Biochemist: The target is ribosomal RNA large subunit methyltransferase H from Pseudomonadota: MKITLGVIGKCKAGSPEGEIIARYAERMKWTLNIREKDNASQQDEARFLQFCIAPGAKVVVLDERGKNISSPELAGIVENWMLSGCSEICFLIGGADGHLDSTRQKADLLLSFGRLTLPHILMRAVLTEQIYRIETIIGGHPYHRA

The starting antibody Fv, with heavy (HC) and light (LC) chains each numbered sequentially, is: VH: EVKLEESGGGLVQPGGSMKLSCAASGFTVSEDTMDWVRQSPEKGLEWVAEINNEEGEIAIHYAESVKGRFTVSRDDSKSSVYLQMNSLRAEDTGIYYCSGYLLRYWGQGTLVTVSA VL: QVVLTQSPGIMSASPGEKVTITCSASSSLDSMYWFQQKPGTSPKLWIYSTDNLVSGVPARFRGSGSGTSYSLTISRMEAEDAATYYCQQSDNKPLTFGGGTKLEIK

Predicted structure:
Amino acid sequence: MKITLGVIGKCKAGSPEGEIIARYAERMKWTLNIREKDNASQQDEARFLQFCIAPGAKVVVLDERGKNISSPELAGIVENWMLSGCSEICFLIGGADGHLDSTRQKADLLLSFGRLTLPHILMRAVLTEQIYRIETIIGGHPYHRA
Amino acid sequence: EVKLEESGGGLVQPGGSMKLSCAASGFTVSEDTMDWVRQSPEKGLEWVAEINNEEGEIAIHYAESVKGRFTVSRDDSKSSVYLQMNSLRAEDTGIYYCSGYLLRYWGQGTLVTVSA
Amino acid sequence: QVVLTQSPGIMSASPGEKVTITCSASSSLDSMYWFQQKPGTSPKLWIYSTDNLVSGVPARFRGSGSGTSYSLTISRMEAEDAATYYCQQSDNKPLTFGGGTKLEIK
């Protein structure tokens, strides 16, 4: 499985969030590619994020309006995509002003991490951990404990 | 498997009219930005017109060189975009490309020749 | 309107040489896009948002720059890289392209 993270905001090497991201990315068997863009106008950000979507990829958009689901539920969704022939998933994290409707309309899953407001760099670290977690659930690794 | 196919090009006299069509498959024209771009040896690549959605409404933009003479439209039921070209001039001669998804996907182009 | 000036207009490179194509903008931009075009074909998006390679583009390609100065670099020229390269901006309407750089293999 190839995973692409399209994200707004550049994460400094050596920051706490960057170290968390690197830690989980190193543990994954799936390929993780992160595409970053500096903060810009909402339209320029959306243009970048939509370009991160490879043809045929399933798209997960992180948005406060999204579904708030459990890790096993997310793993189930991803596993179903894999069984239907999906080889690439693109996760999109917007900037401070959120996503344009055109970006949200690309989503195969609109996903929320809950009602709390989190900094977008911290959300990136949390998402990276969740991607590793759902990989372990699908593969039967004991990292996830219900 | 995005495919864009232009048609409707050909030879036309100055002052004439022509309508280009672009048939799209593999994505939804009503939800994506669609552009017309032309290419000539003299001017290179030149953006002509765009149809998209801005703030929930259809937005259409034209290059100054074609404003008032060219009209972009789309037919969502046929997954098609059109370029109506009126009052054609010799400088409108070129290969006309239909492009989608913010210039990511391109058709093969259709040649328009404006000559007396 | 934003004018994009590419340099050089035409260049040749031997296999294995480093190639750099530049694009200068008449006003500051947030990002630059690059297209590759071979004779008889339509332009292909090659690099998006300054430094991101489109899937399938060889890793020897690199995009860089900011503000008014952008470049496309090939670390080691290969015969298949011979093409015309265009820079393109979408920050401002009208969308504009550079005049192109024709890259030939020696």

Structural biologist: Every structure and every effect on binding here comes from computation rather than measurement.

Biochemist: What happens with HC I58F and Y101W together?

Structural biologist: Predicted affinity falls, so the starting sequence remains the working design. HC Ile58 in CDR-H2 has no stable target contact, while HC Tyr101 in CDR-H3 hydrogen-bonds to the target's Gln50 backbone and rests against Gln50 and Lys106. The variant cannot be placed reliably, leaving its contacts and each mutation's share unknown.

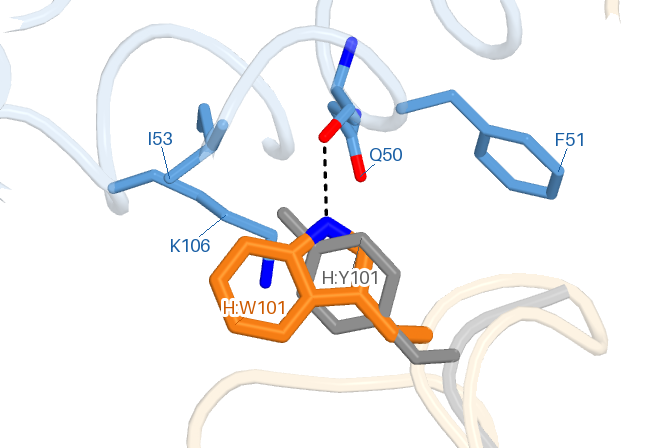
HC Y101W is shown near target Gln50, Phe51, Ile53 and Lys106, with the old side chain gray, the new one orange and target residues blue. In every panel, a dashed line is a polar contact in that particular model; the text follows the consensus of the predictions, so the two can differ.

Biochemist: And HC E31T with D32Y, in CDR-H1?

Structural biologist: That is a predicted gain, and both are kept. HC Asp32 forms a salt bridge with target Lys106, whereas tyrosine lies against both Lys106 and Gln50. HC position 31 goes from grazing target Gln105 to grazing Lys106. Elsewhere, LC Asp30 gains a hydrogen bond to target Ser41, and HC Tyr101 loses its Gln50 contacts. An aromatic ring along those long side chains may repay the lost salt bridge, though neither mutation is tested alone.

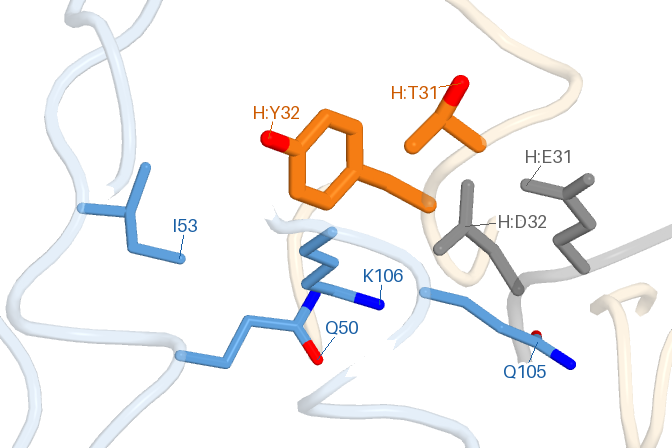
HC D32Y and E31T are shown with target Gln50, Ile53, Gln105 and Lys106.

Biochemist: What about HC G56D, in CDR-H2?

Structural biologist: Predicted binding is reduced, so glycine stays. It only brushes target Gln105, and the aspartate variant has no dependable modelled position. The loop may need glycine's backbone freedom or tolerate added charge poorly.

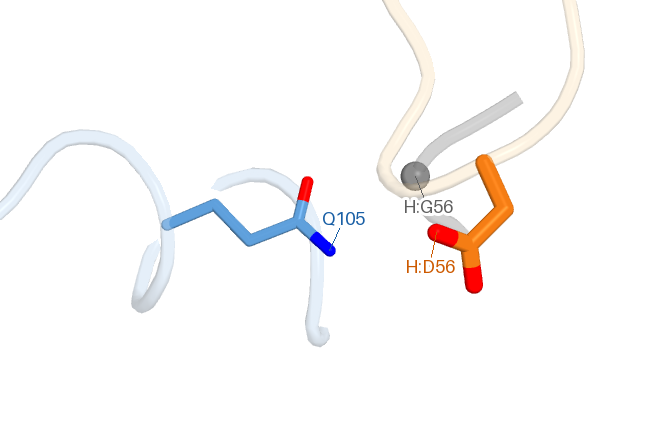
HC G56D is overlaid on the earlier design's pose beside target Gln105.

Biochemist: How does HC T31D fare with LC N52A?

Structural biologist: Predicted affinity falls sharply, and neither is retained. HC Thr31 lightly touches target Lys106, as LC Asn52 in CDR-L2 does target Glu36 and Phe48. Such marginal contacts do not explain so large a loss, and the variant's own arrangement is uncertain.

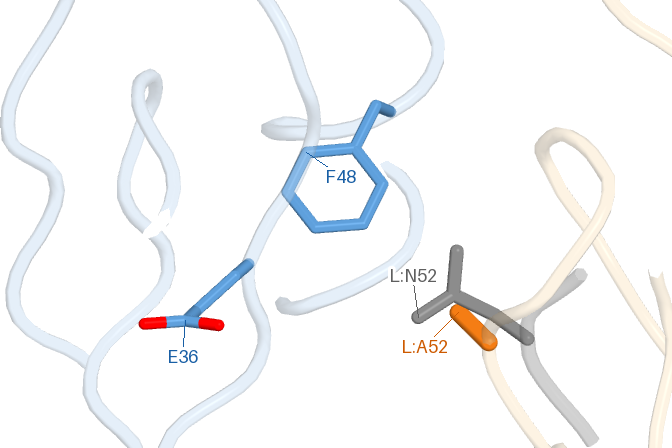
LC N52A is shown with target Glu36 and Phe48.

Biochemist: What do LC Y33R and S90W do?

Structural biologist: They bring a large predicted loss and are dropped. LC Tyr33 in CDR-L1 sits against target Phe51, while LC Ser90 in CDR-L3 meets target Arg47 through packing and a backbone hydrogen bond. No trustworthy complex emerges, but arginine may suit the nonpolar Phe51 poorly, and tryptophan may crowd Arg47.

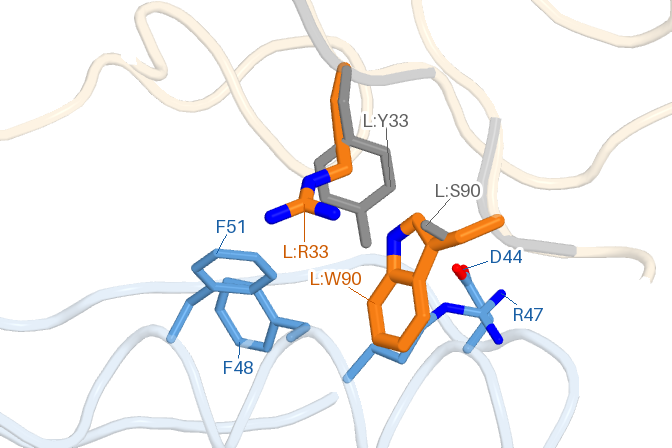
LC S90W and Y33R are overlaid on the earlier design's pose with target Asp44, Arg47, Phe48 and Phe51.

Biochemist: And HC T31E paired with LC Y48L?

Structural biologist: Predicted binding is greatly reduced, so the working design stands. HC Thr31 hardly reaches target Lys106, but the framework residue LC Tyr48 lies against target Phe48 and Phe51. The new contacts are unresolved. Leucine may cover that aromatic pair less well, and restoring the acid at HC position 31 could also cost something.

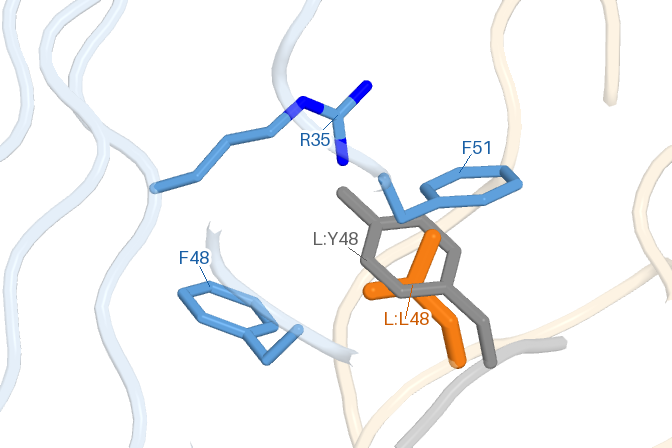
LC Y48L is shown with target Arg35, Phe48 and Phe51.

Biochemist: What does LC Y33N do by itself?

Structural biologist: Predicted affinity falls steeply, and tyrosine stays. Here the loss belongs to one position. Although the variant cannot be positioned with confidence, a small polar amide probably cannot replace the ring against target Phe51. A need for aromatic packing would fit the arginine variant too.

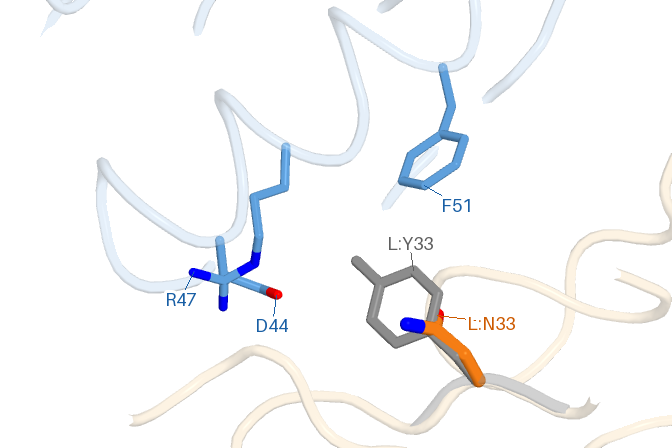
LC Y33N is overlaid on the earlier design's pose near target Asp44, Arg47 and Phe51.

Biochemist: How about HC T31K and E55A?

Structural biologist: Predicted binding is improved, and both join the working design. Where threonine only skims target Lys106, HC Lys31 forms a salt bridge with target Asp108. In CDR-H2, HC Ala55 keeps glutamate's faint contact with target Gln105 and also brushes Asp101. HC Tyr101 gains a backbone hydrogen bond with target Gln50, while HC Leu102 loses its packing against target Phe51. Both mutations make the binder less negative near target acids, so either could contribute.

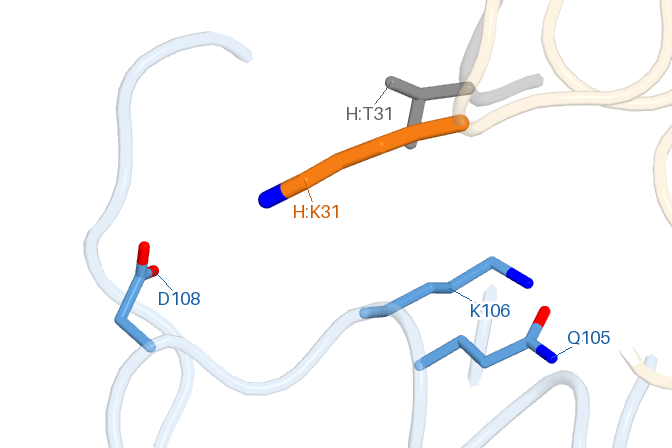
HC T31K is shown with target Gln105, Lys106 and Asp108.

Biochemist: What follows from LC D30K with S90W?

Structural biologist: A large predicted loss, so both are discarded. LC Asp30 in CDR-L1 sits against the like-charged target Asp44, but also hydrogen-bonds to Ser41. LC Ser90 has its backbone hydrogen bond with target Arg47. Without a reliable pose, the charge reversal cannot be judged. Both variants containing LC Trp90 fare badly, which suggests a problem with bulk there.

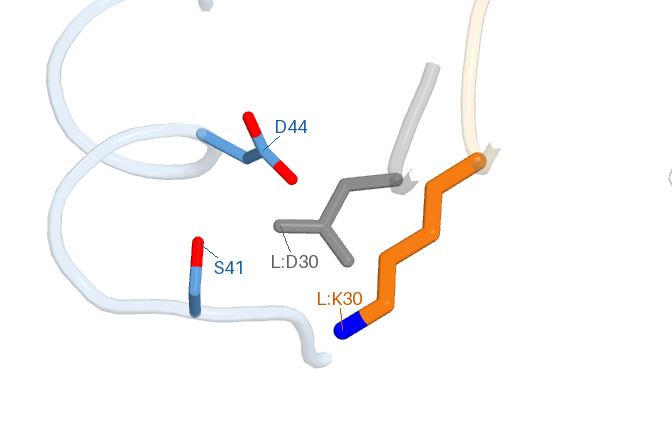
LC D30K is shown with target Ser41 and Asp44.

Biochemist: And LC L53W with S90N?

Structural biologist: Predicted affinity falls, and neither carries forward. In CDR-L2, LC Leu53 grazes target Arg35, while tryptophan finds no lasting partner. LC Asn90 keeps the backbone hydrogen bond with target Arg47 and adds packing there, and HC Lys31 settles against target Lys106. These contacts do not account for the loss.

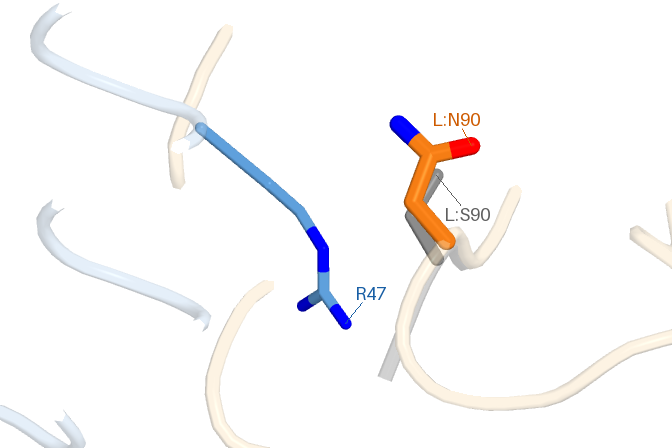
LC S90N is shown beside target Arg47.

Biochemist: What about HC G56D combined with LC D91N?

Structural biologist: The pair gives a predicted loss and is set aside. HC Asp56, like glycine, just reaches target Gln105. In CDR-L3, LC Asn91 removes a negative charge near target Asp44 but gives up the salt bridge to Arg47. HC Lys31 also loses its bridge to target Asp108, and HC Tyr32 and Tyr101 lose contacts with target Gln50, although HC Lys31 and Leu102 gain packing. The lost bridges may matter, but G56D is already unfavorable alone.

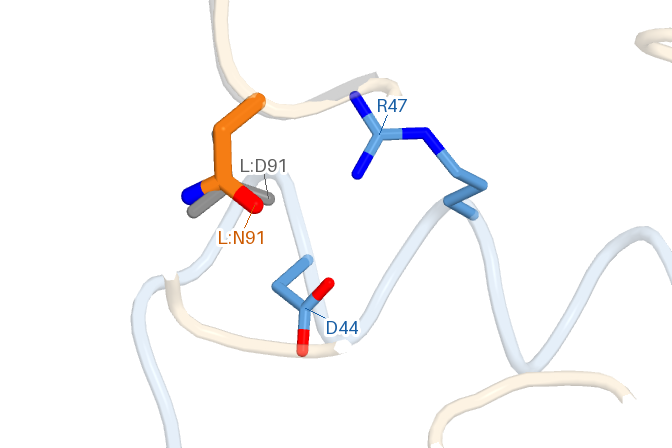
LC D91N is shown with target Asp44 and Arg47.

Biochemist: What does HC Y101W do alone in this working design?

Structural biologist: Predicted affinity rises markedly, and tryptophan is adopted. Tyrosine here offers a backbone hydrogen bond with target Gln50. Tryptophan bonds to the Gln50 backbone and spreads across target Gln50, Ile53 and Pro55. Its larger ring seems to suit that partly nonpolar patch, even though HC Lys31 loses its salt bridge and HC Tyr32 its Gln50 packing. The earlier loss with this mutation may therefore reflect I58F or the different surrounding sequence.

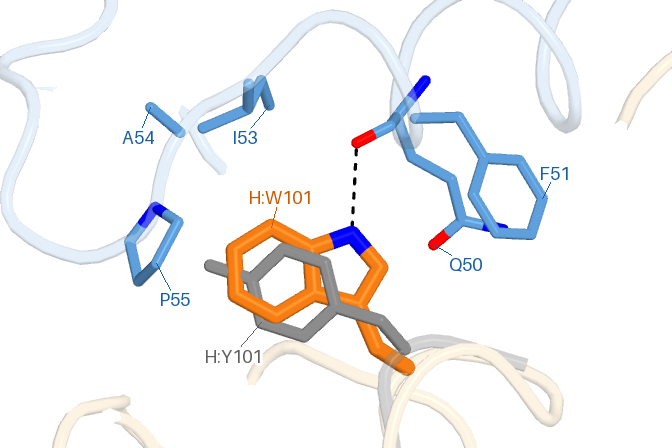
HC Y101W is shown with target Gln50, Phe51, Ile53, Ala54 and Pro55.

Biochemist: How do HC N53S and LC N52F fare?

Structural biologist: Predicted binding is essentially unchanged, so neither is taken up. HC position 53 in CDR-H2 skims target Gln105 either way. LC Phe52 presses against target Glu36, Lys37 and Phe48, where asparagine only brushes Glu36 and Phe48, yet the pair shows no net benefit.

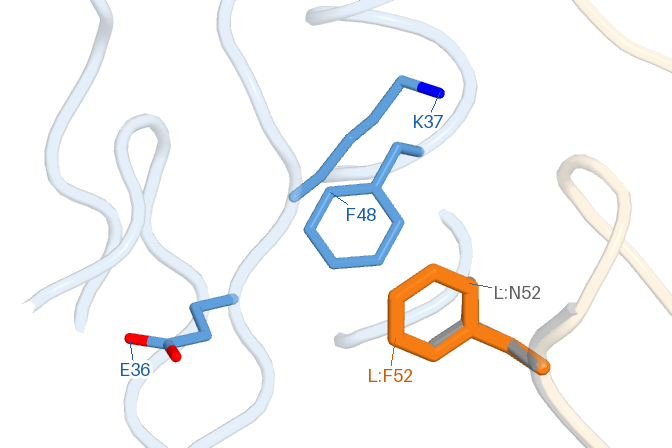
LC N52F is shown with target Glu36, Lys37 and Phe48.

Biochemist: And LC N52F with V54E?

Structural biologist: This gives a predicted gain, and both are kept. LC Phe52 turns a light touch on target Phe48 into packing, while LC position 54, also in CDR-L2, has no persistent contact before or after. HC Lys31 gains a backbone hydrogen bond with target Lys106, HC Leu102 meets target Phe51, and HC Arg104 bonds to that residue's backbone. LC Ser90 loses packing against target Arg47. Ring contact may help, but the previous variant has it too, so the credit cannot be assigned.

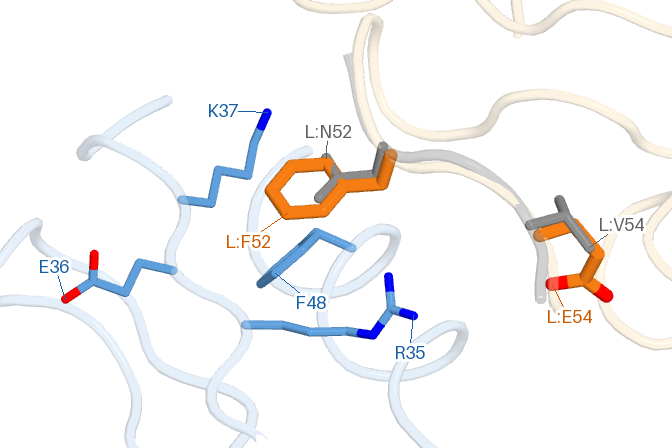
LC N52F and V54E are shown with target Arg35, Glu36, Lys37 and Phe48.

Biochemist: Which design is best overall?

Structural biologist: The one carrying HC E31K, D32Y, E55A and Y101W with LC N52F and V54E, a large predicted gain over the start: VH: EVKLEESGGGLVQPGGSMKLSCAASGFTVSKYTMDWVRQSPEKGLEWVAEINNEAGEIAIHYAESVKGRFTVSRDDSKSSVYLQMNSLRAEDTGIYYCSGWLLRYWGQGTLVTVSA VL: QVVLTQSPGIMSASPGEKVTITCSASSSLDSMYWFQQKPGTSPKLWIYSTDFLESGVPARFRGSGSGTSYSLTISRMEAEDAATYYCQQSDNKPLTFGGGTKLEIK

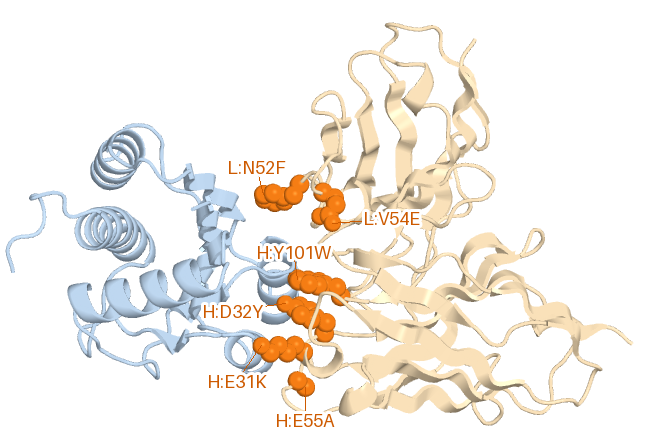
The final complex shows the target in pale blue and the binder in pale orange, with side chains that differ from the start as orange spheres.

Biochemist: So what does this target want from a binder?

Structural biologist: The predictions favor aromatic and nonpolar cover for the target's helical Phe48 and Phe51, supplied by LC Tyr33, Leu45, Tyr48 and Phe52 and HC Leu102. They also favor tryptophan at HC position 101, reaching target Gln50, Ile53 and Pro55. Single mutations support LC Tyr33 and HC Trp101 most directly.

Around that core, the favored design sets HC Lys31 and Tyr32 against target Lys106, pairs the acids HC Glu54 and LC Asp91 with target Arg47, and bonds HC Arg104 to the target backbone at Phe51 and Ile53.

The predictions argue against replacing LC Tyr33 with a polar, nonaromatic residue or HC Gly56 with aspartate. More tentatively, because the evidence comes from paired mutations, they disfavor acids at HC position 31, larger replacements for LC Ser90, and losing the ring of LC Tyr48.